User: The target is a gamma-glutamyl-gamma-aminobutyrate hydrolase family protein from Bacillota.

Target sequence: MKPIIAITPNLDEELATLKHAYADCVVKAGGIPVMIPFGISENDIAQLAGLADGLLLSGGADVDPSSFGESPHRELGRVTPERDRVEFGLTREFVKRDKPIFAICRGIQVLNAALGGSLYQDIASQCPGSHQHTQKASRSHLSHTVAVEEGSLLHRIAGTGEFKVNSFHHQSIKRPAPGLRITAKSADGIVEALEGESHSFTLGVQWHPEDTAAADDVSRSLFEAFVASCRKSGKSS

Starting nanobody sequence: QLQLVESGGGLVQAGGSMRLSCAASRNIDRLSMGWHRQAPGKQRELVAKIFFEFPKYADSVKGRFTISRDNTKNTVYLQMNSLKVEDTAVYYCAARKVWQGEDYWGQGTQVTVSS

The two are predicted to dock like this:
């Protein structure tokens, strides 16, 4: 039986939208993608977390800094409090149930903030000496290198301690949440991956593997490993 | 191009144990590796598979069989404990490139469980 993967869409005014690449990657990895709408209650969120086998937190706009106790930085982009609420609720329910989470771009920031961590609201003004993290090249171009912690889940999936990724973000992880650890950074020290310390599969990445999966082995393997981890979301023997 | 060679089959008494091995001619790190079996007159069925560190088992073998992999040796194992007569079959090693939907099969090894 194929795992059911809850995917959080973007909320753009009246539209809930999801880039097709997210669903395509889940399908190709052997899962059934289901888009989670907005306007649902906390009880609805808990029931959905009980039904789904895994959670994919998709990319998007900025996280509301009030969630980590900060006032808006002058460079803060668009925030979507309704999306934050649903994603934070889903994240907490999936962590509580020890169900797999894969978090992409905005998703890693949501994962971190939902569990008590904080973000740099703007890399360019808050992280002196940082490199370009919003690339001008096409989304499929692997613009910069990440260094990966040996022995991490990401290292085992990638098969190497160093590889190139695309980059489309102006925010980054500042302080990892309790229970999460940093497992990849770019050369300028910007956090590129987080993992759960005591979960079977909790992985966030700051790049967009959904846009490079057609040609990149590491990108494909991230989705394949995520979906594979969802097949054991019930009892283990 | 990918070649899979099973070994370790044979005759075993009910209640006994056996370990199958599958050696791959290429790197298996990013492949879904598994074991299928076919009893006489039956359809081939999944026994166990493993992708990265995430195994899945058929209900009929849960708690009795364990799949594992050693990527440094390009080898996948099936440890079979508490064997039953109904486990008698030809066991095939399989590899799958999940994204491409491509399957590769070994030639099989006979496992016979006598009462």
């Amino acid at each position: 039986m194929k795992p059911i993967i809850a995917i959080t869409p973007n909320l753009d005014e009246e539209l809930a939208t999801l880039k097709h690449a997210y669903a395509d990657c889940v399908v190709k990895a052997g899962g059934i993608p289901v888009m989670i709408p907005f306007g649902i209650s906390e009880n609805d969120i808990a029931q959905l977390a009980g039904l789904a086998d895994g959670l994919l937190l998709s990319g998007g706009a900025d996280v509301d800094p009030s969630s980590f106790g900060e006032s808006p930085h002058r460079e803060l982009g668009r925030v979507t409090p309704e999306r934050d609420r649903v994603e934070f609720g889903l994240t907490r329910e999936f962590v509580k149930r020890d169900k797999p989470i894969f978090a992409i771009c905005r998703g890693i920031q949501v994962l971190n903030a939902a569990l008590g961590g904080s973000l740099y609201q703007d890399i360019a003004s808050q992280c002196p000496g940082s490199h370009q993290h919003t690339q001008k090249a096409s989304r499929s171009h692997l613009s910069h290198t990440v260094a990966v912690e040996e022995g991490s889940l990401l290292h085992r999936i990638a098969g190497t301690g160093e590889f190139k990724v695309n980059s489309f973000h102006h925010q980054s992880i500042k302080r990892p949440a309790p229970g999460l650890r940093i497992t990849a950074k770019s050369a300028d020290g910007i956090v590129e991956a987080l993992e759960g310390e005591s979960h079977s599969f909790t992985l966030g990445v700051q790049w967009h593997p959904e846009d490079t999966a057609a040609a990149d082995d590491v990108s494909r393997s991230l989705f394949e490993a995520f979906v594979a981890s969802c097949r054991k979301s019930g009892k283990s023997s | 191009q990918l070649q899979l060679v099973e070994s370790g089959g044979g005759l075993v008494q009910a209640g006994g144990s056996m370990r199958l091995s599958c050696a791959a001619s290429r790197n298996i790190d990013r492949l879904s590796m598994g074991w299928h079996r076919q009893a006489p007159g039956k359809q081939r069925e999944l026994v166990a598979k493993i992708f990265f560190e995430f195994p899945k088992y058929a209900d009929s073998v849960k708690g009795r069989f364990t799949i594992s992999r050693d990527n440094t040796k390009n080898t996948v194992y099936l440890q079979m404990n508490s064997l039953k007569v109904e486990d008698t079959a030809v066991y095939y090693c399989a590899a799958r490139k999940v994204w491409q939907g491509e399957d590769y099969w070994g030639q099989g090894t006979q496992v016979t469980v006598s009462s």

All structures and binding outcomes here come from computation, not experiment.

Numbering each chain sequentially, the first mutant has glycine in place of the binder's Glu53, a CDR2 residue that forms a salt bridge with target Arg156. What happens?

Advisor: The mutation is predicted to weaken binding, so the starting design remains the parent. No reliable pose emerges, but glycine cannot form the salt bridge and may also loosen the loop.

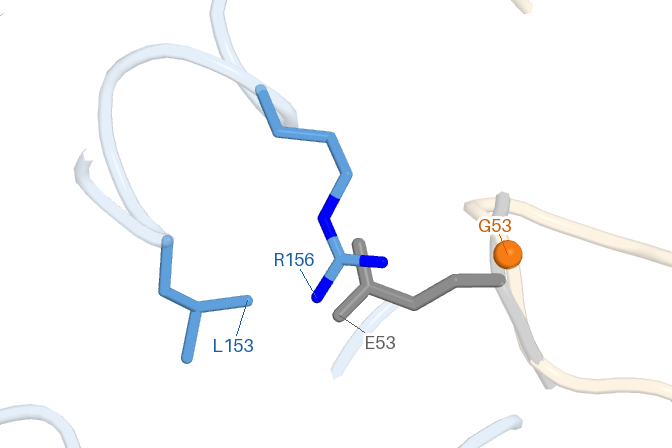
Glycine in place of Glu53, with the old residue gray, the new one orange, and target Leu153 and Arg156 blue. These views use one predicted model apiece and draw its polar contacts as dashes; the text counts only contacts that most of the models share.

User: In CDR1, Arg30 lies against target Asp217 and hydrogen-bonds to Ser221 and the Ala158 backbone. What about asparagine in its place?

Advisor: This mutant is predicted to bind far more weakly, and its placement is uncertain. Asparagine is probably too short to span the same partners.

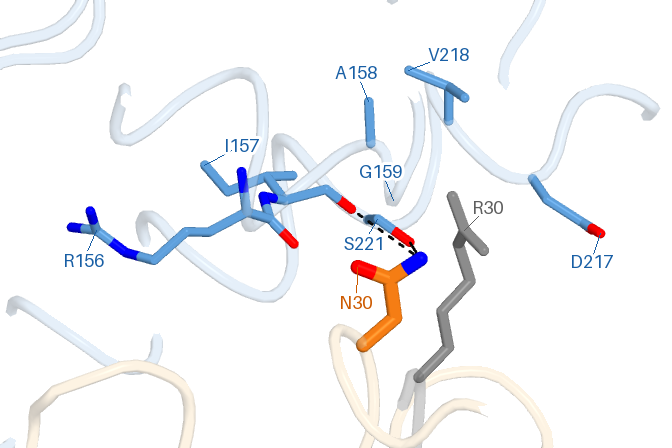
Asparagine in place of Arg30, with target Ala158, Asp217 and Ser221.

User: Val98 in CDR3 rests on target Ala29. How does isoleucine fare there?

Advisor: It is expected to enhance affinity, and this mutant becomes the parent. Ile98 touches both Ala29 and Glu224 on the target, so its extra carbon plausibly fills space between their helices. Binder Phe51 also gains contact with target Ala225, and binder Phe52 with target Arg156.

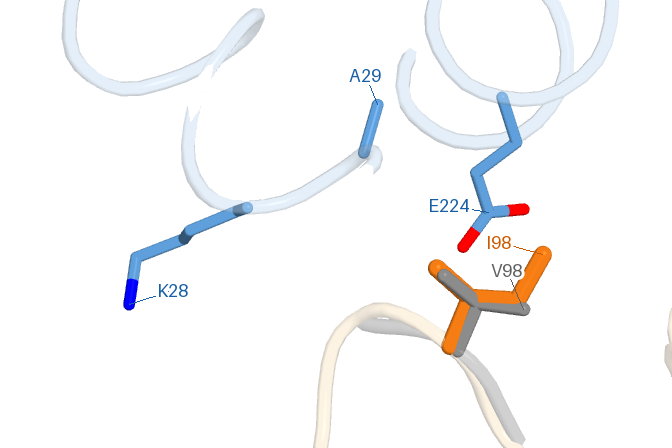
Isoleucine in place of Val98, with target Lys28, Ala29 and Glu224.

User: What follows from aspartate in place of Lys56, a CDR2 residue lying against target Arg231?

Advisor: The modelled interaction gets much stronger, and the mutation is carried forward. Asp56 still touches Arg231, which binder Lys49 now meets too. Exchanging a positive charge for a negative one beside arginine likely turns repulsion into attraction.

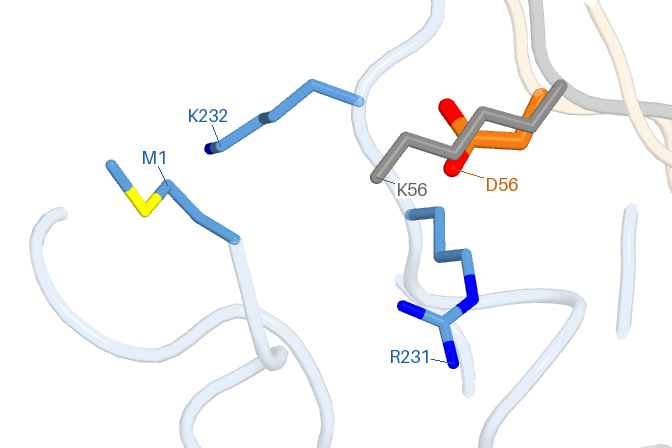
Aspartate in place of Lys56, with target Met1, Arg231 and Lys232.

User: Ser32 in CDR1 has no consistent contact with the target. What does glutamate do in its place?

Advisor: It is predicted to strengthen binding, and joins Ile98 and Asp56 in the parent. Glu32 forms a salt bridge with target Arg231, apparently supplying the reach and charge that serine lacks.

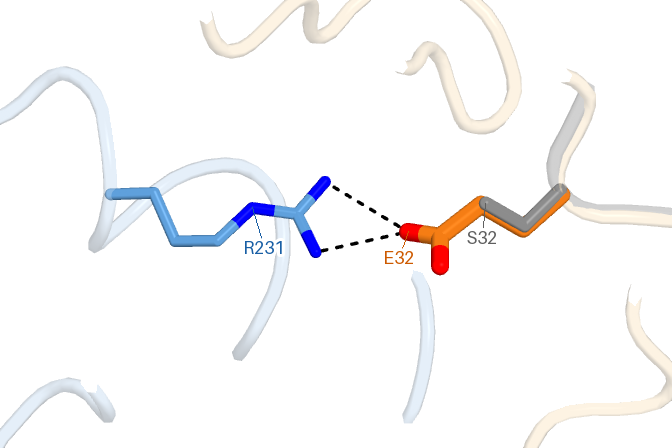
Glutamate in place of Ser32, with target Arg231.

User: Asp29, also in CDR1, likewise lacks a regular partner. What about histidine there?

Advisor: Predicted affinity is about the same, so the parent keeps Asp29. Histidine hydrogen-bonds to the backbone of target Arg156, and binder Phe52 picks up target Ala225, but these additions bring no evident benefit.

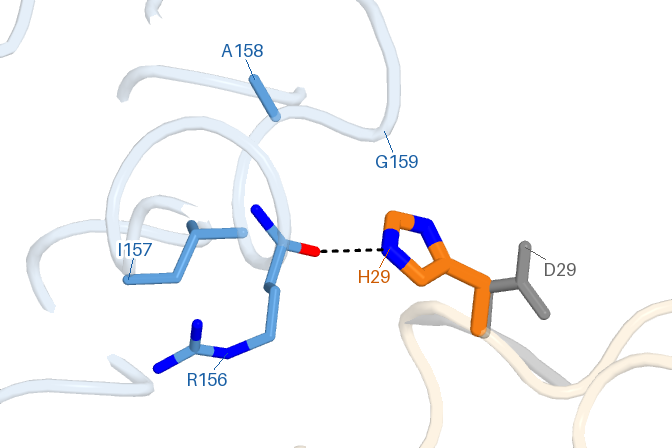
Histidine in place of Asp29, with target Arg156 through Gly159.

User: Phe51 in CDR2 covers target Glu224, Ala225 and Ala228. What if it becomes leucine?

Advisor: The modelled interaction is essentially unchanged, and Phe51 stays. Leucine retains Glu224 and Ala228, while binder Phe52 takes over the Ala225 contact. A smaller hydrophobic side chain seems sufficient here.

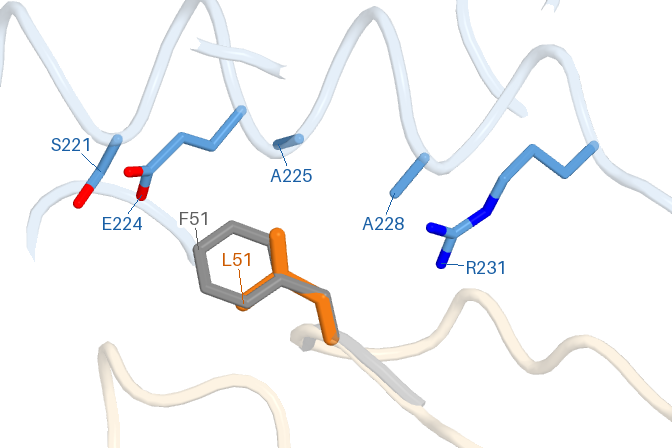
Leucine in place of Phe51, with target Glu224, Ala225 and Ala228.

User: And threonine in place of Asp103, a CDR3 residue with no lasting target contact?

Advisor: Expected affinity hardly moves, leaving the parent as it is. Threonine finds no partner either, which suggests the position contributes little to the interface.

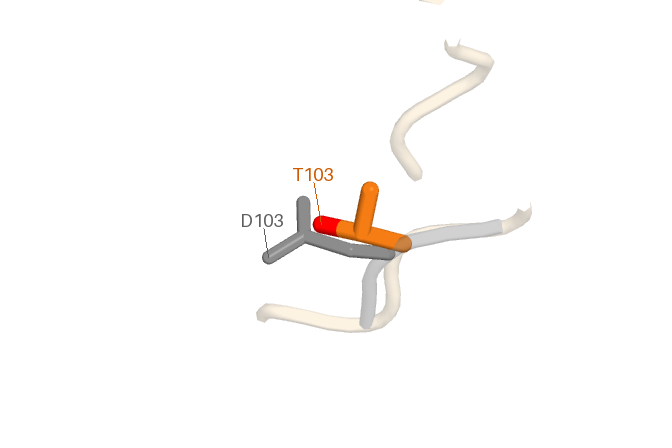
Threonine in place of Asp103, with no target residue near enough to draw.

User: The parent's Ile98 sits against target Ala29 and Glu224. How does threonine compare?

Advisor: It is predicted to weaken binding greatly, so Ile98 stays. Thr98 instead touches and hydrogen-bonds to target Arg220. Other contacts rearrange: binder Arg30 gains a salt bridge with target Asp217, while binder Lys49 and Phe52 lose target Arg231 and Ser221, respectively. Since valine and isoleucine both reach Ala29, nonpolar packing there probably matters more than the new polar bonds.

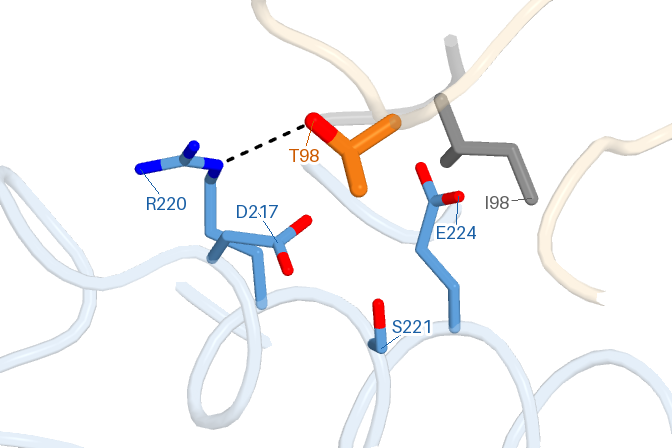
Threonine in place of Ile98, with the parent laid onto the new pose near target Asp217, Arg220 and Glu224.

User: What about aspartate in place of the binder's Glu53, the salt-bridge partner of target Arg156?

Advisor: This mutation is expected to reduce affinity and is not kept. Asp53 preserves the salt bridge and also lies against Arg156, so the contacts alone do not explain the drop. The shorter side chain may impose a less favorable geometry.

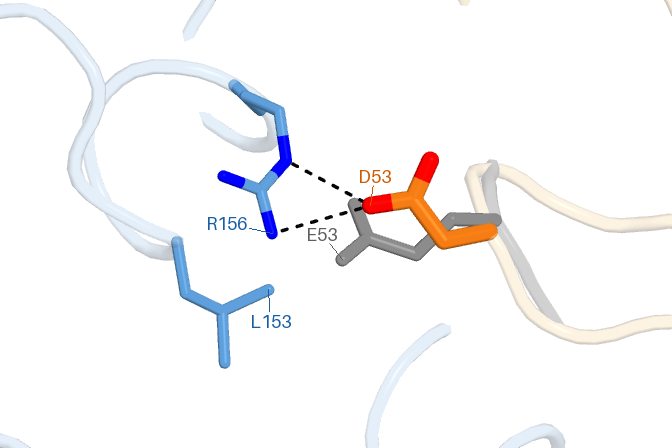
Aspartate in place of Glu53, with target Leu153 and Arg156.

User: Phe52 in CDR2 nestles against target Arg156, Ile157 and Ser221. What happens with glutamine in its place?

Advisor: The modelled interaction gets much weaker. The nanobody shifts, and Gln52 meets target Arg181 and Ile182, hydrogen-bonding to the latter's backbone. Binder Arg30 loses its bond to the target's Ile157 backbone, and binder Lys49 and Phe54 part from target Arg231 and Leu153, respectively. The ring, which the parent retains, probably helps set the pose.

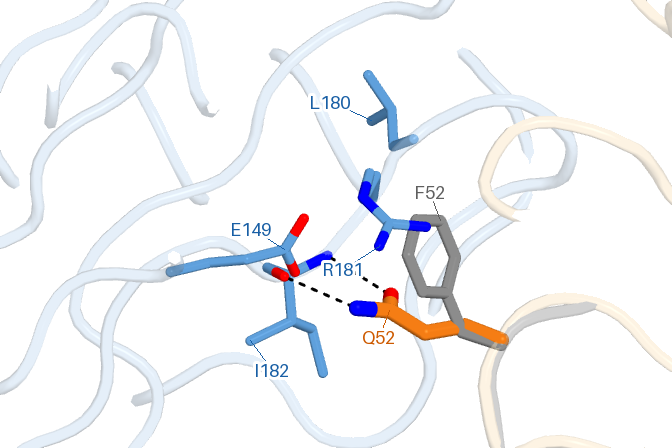
Glutamine in place of Phe52, with the parent laid onto the new pose near target Arg181 and Ile182.

User: Phe54 in CDR2 contacts target Leu153, Phe201, Ala225, Ala228 and Ser229. How does glutamine fare there?

Advisor: A large loss of affinity is predicted, so the parent stands. No dependable pose is available, but a polar amide is presumably a poor substitute for a ring in this mostly hydrophobic patch.

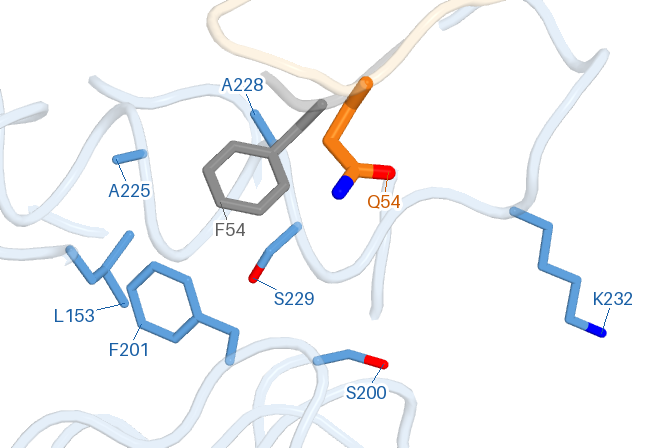
Glutamine in place of Phe54, with target Leu153, Phe201, Ala225 and Ala228.

User: What about tyrosine in place of the binder's Phe52, beside target Arg156, Ile157 and Ser221?

Advisor: The mutant is predicted to bind more weakly and is set aside. Tyrosine keeps those contacts, adds target Ala225, and hydrogen-bonds to Ser221 and the Ile157 backbone. However, binder Phe54 loses target Leu153. Accommodating the hydroxyl and stripping away its water may cost more than the hydrogen bonds return.

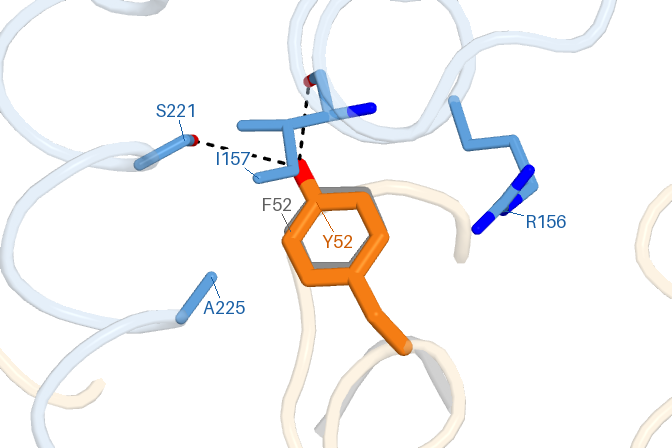
Tyrosine in place of Phe52, with target Arg156, Ile157, Ser221 and Ala225.

User: And aspartate in place of the binder's Phe54, on the patch around target Leu153 and Phe201?

Advisor: That is expected to reduce affinity sharply, and Phe54 remains. As with glutamine, the pose is unresolved. Losing the ring and bringing a charge to a largely nonpolar surface are both likely penalties.

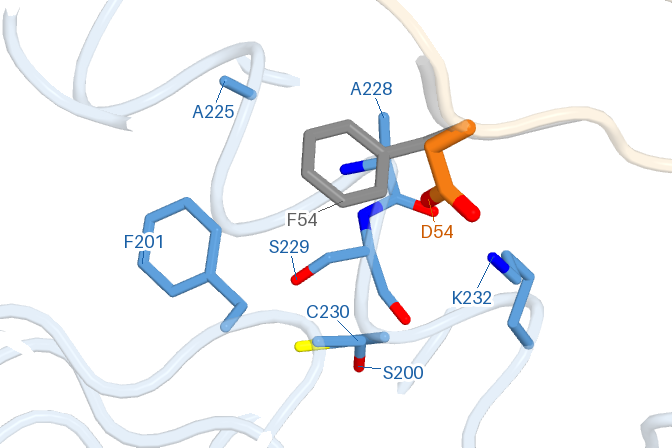
Aspartate in place of Phe54, with the mutant laid onto the parent's pose near target Phe201, Ala225 and Ala228.

User: Trp99 in CDR3 touches target Cys25, Lys28, Ala213, Arg220 and Glu224, and its backbone hydrogen-bonds to Glu224. What does glutamine do there?

Advisor: Predicted binding becomes far weaker, so the parent keeps tryptophan. Gln99 still touches Lys28, Arg220 and Glu224, with a hydrogen bond to Glu224, but misses Cys25 and Ala213. Binder Ile98 also loses target Ala29, although binder Phe52 gains target Ala225. The broad indole ring seems to fill space that glutamine cannot.

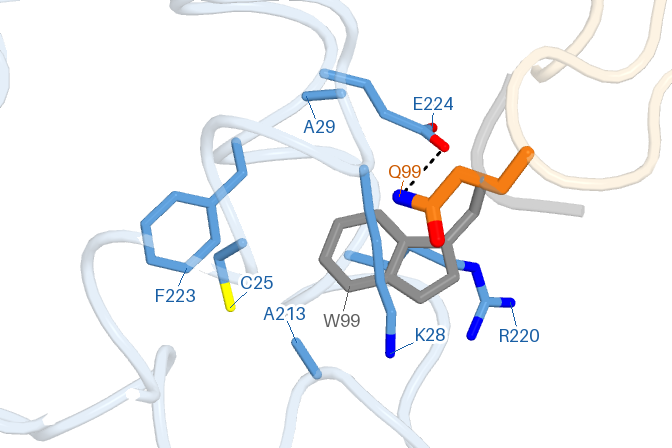
Glutamine in place of Trp99, with target Cys25, Lys28, Ala213, Arg220 and Glu224.

User: How about leucine in place of the binder's Glu53, which pairs with target Arg156?

Advisor: The modelled interaction gets much weaker, and Glu53 stays. Leucine rests on Arg156 without a salt bridge, and binder Phe54 loses target Leu153. Taken with glycine and aspartate, this suggests that both glutamate's charge and its length matter.

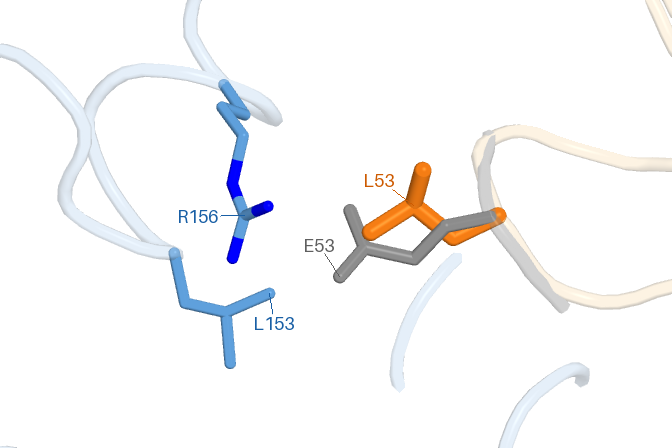
Leucine in place of Glu53, with target Leu153 and Arg156.

User: Which design ranks highest overall?

Advisor: The one with glutamate in place of Ser32, aspartate in place of Lys56 and isoleucine in place of Val98. It is predicted to bind far more tightly than the start. In its confidently modelled interface, both Glu32 and Asp56 form salt bridges with target Arg231.

Final sequence: QLQLVESGGGLVQAGGSMRLSCAASRNIDRLEMGWHRQAPGKQRELVAKIFFEFPDYADSVKGRFTISRDNTKNTVYLQMNSLKVEDTAVYYCAARKIWQGEDYWGQGTQVTVSS

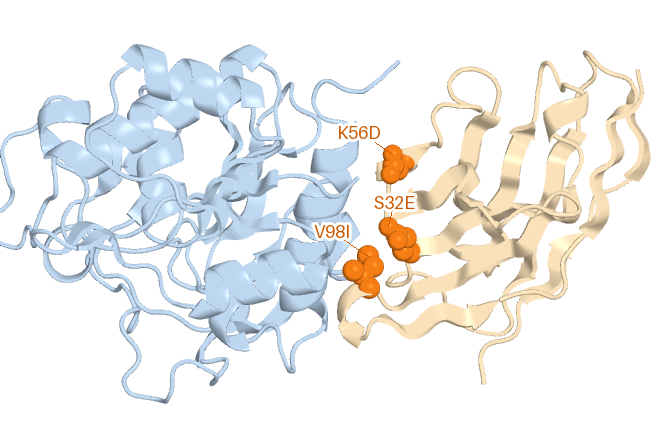
The whole final complex, with the target pale blue, the binder pale orange and the side chains that differ from the start as orange spheres.

User: What does this target want from a binder?

Advisor: The predictions favor a hydrophobic center: phenylalanine at binder position 52 against target Ile157, phenylalanine at 54 by target Leu153 and Phe201, isoleucine at 98 on target Ala29, and tryptophan at 99 reaching target Cys25 and Ala213. Binder position 51 accepts phenylalanine or leucine, and 29 and 103 tolerate the mutations tried.

Around that center, they favor matched polar groups: binder Arg30 hydrogen-bonding to target Ser221 and the backbone of Ile157 and Ala158, binder Glu53 facing target Arg156, and acidic binder residues at 32 and 56 beside target Arg231.

They argue against lysine at binder position 56, shorter side chains at 30 or 53, loss of the charge at 53, and polar replacements at 52, 54, 98 or 99, even those that add hydrogen bonds.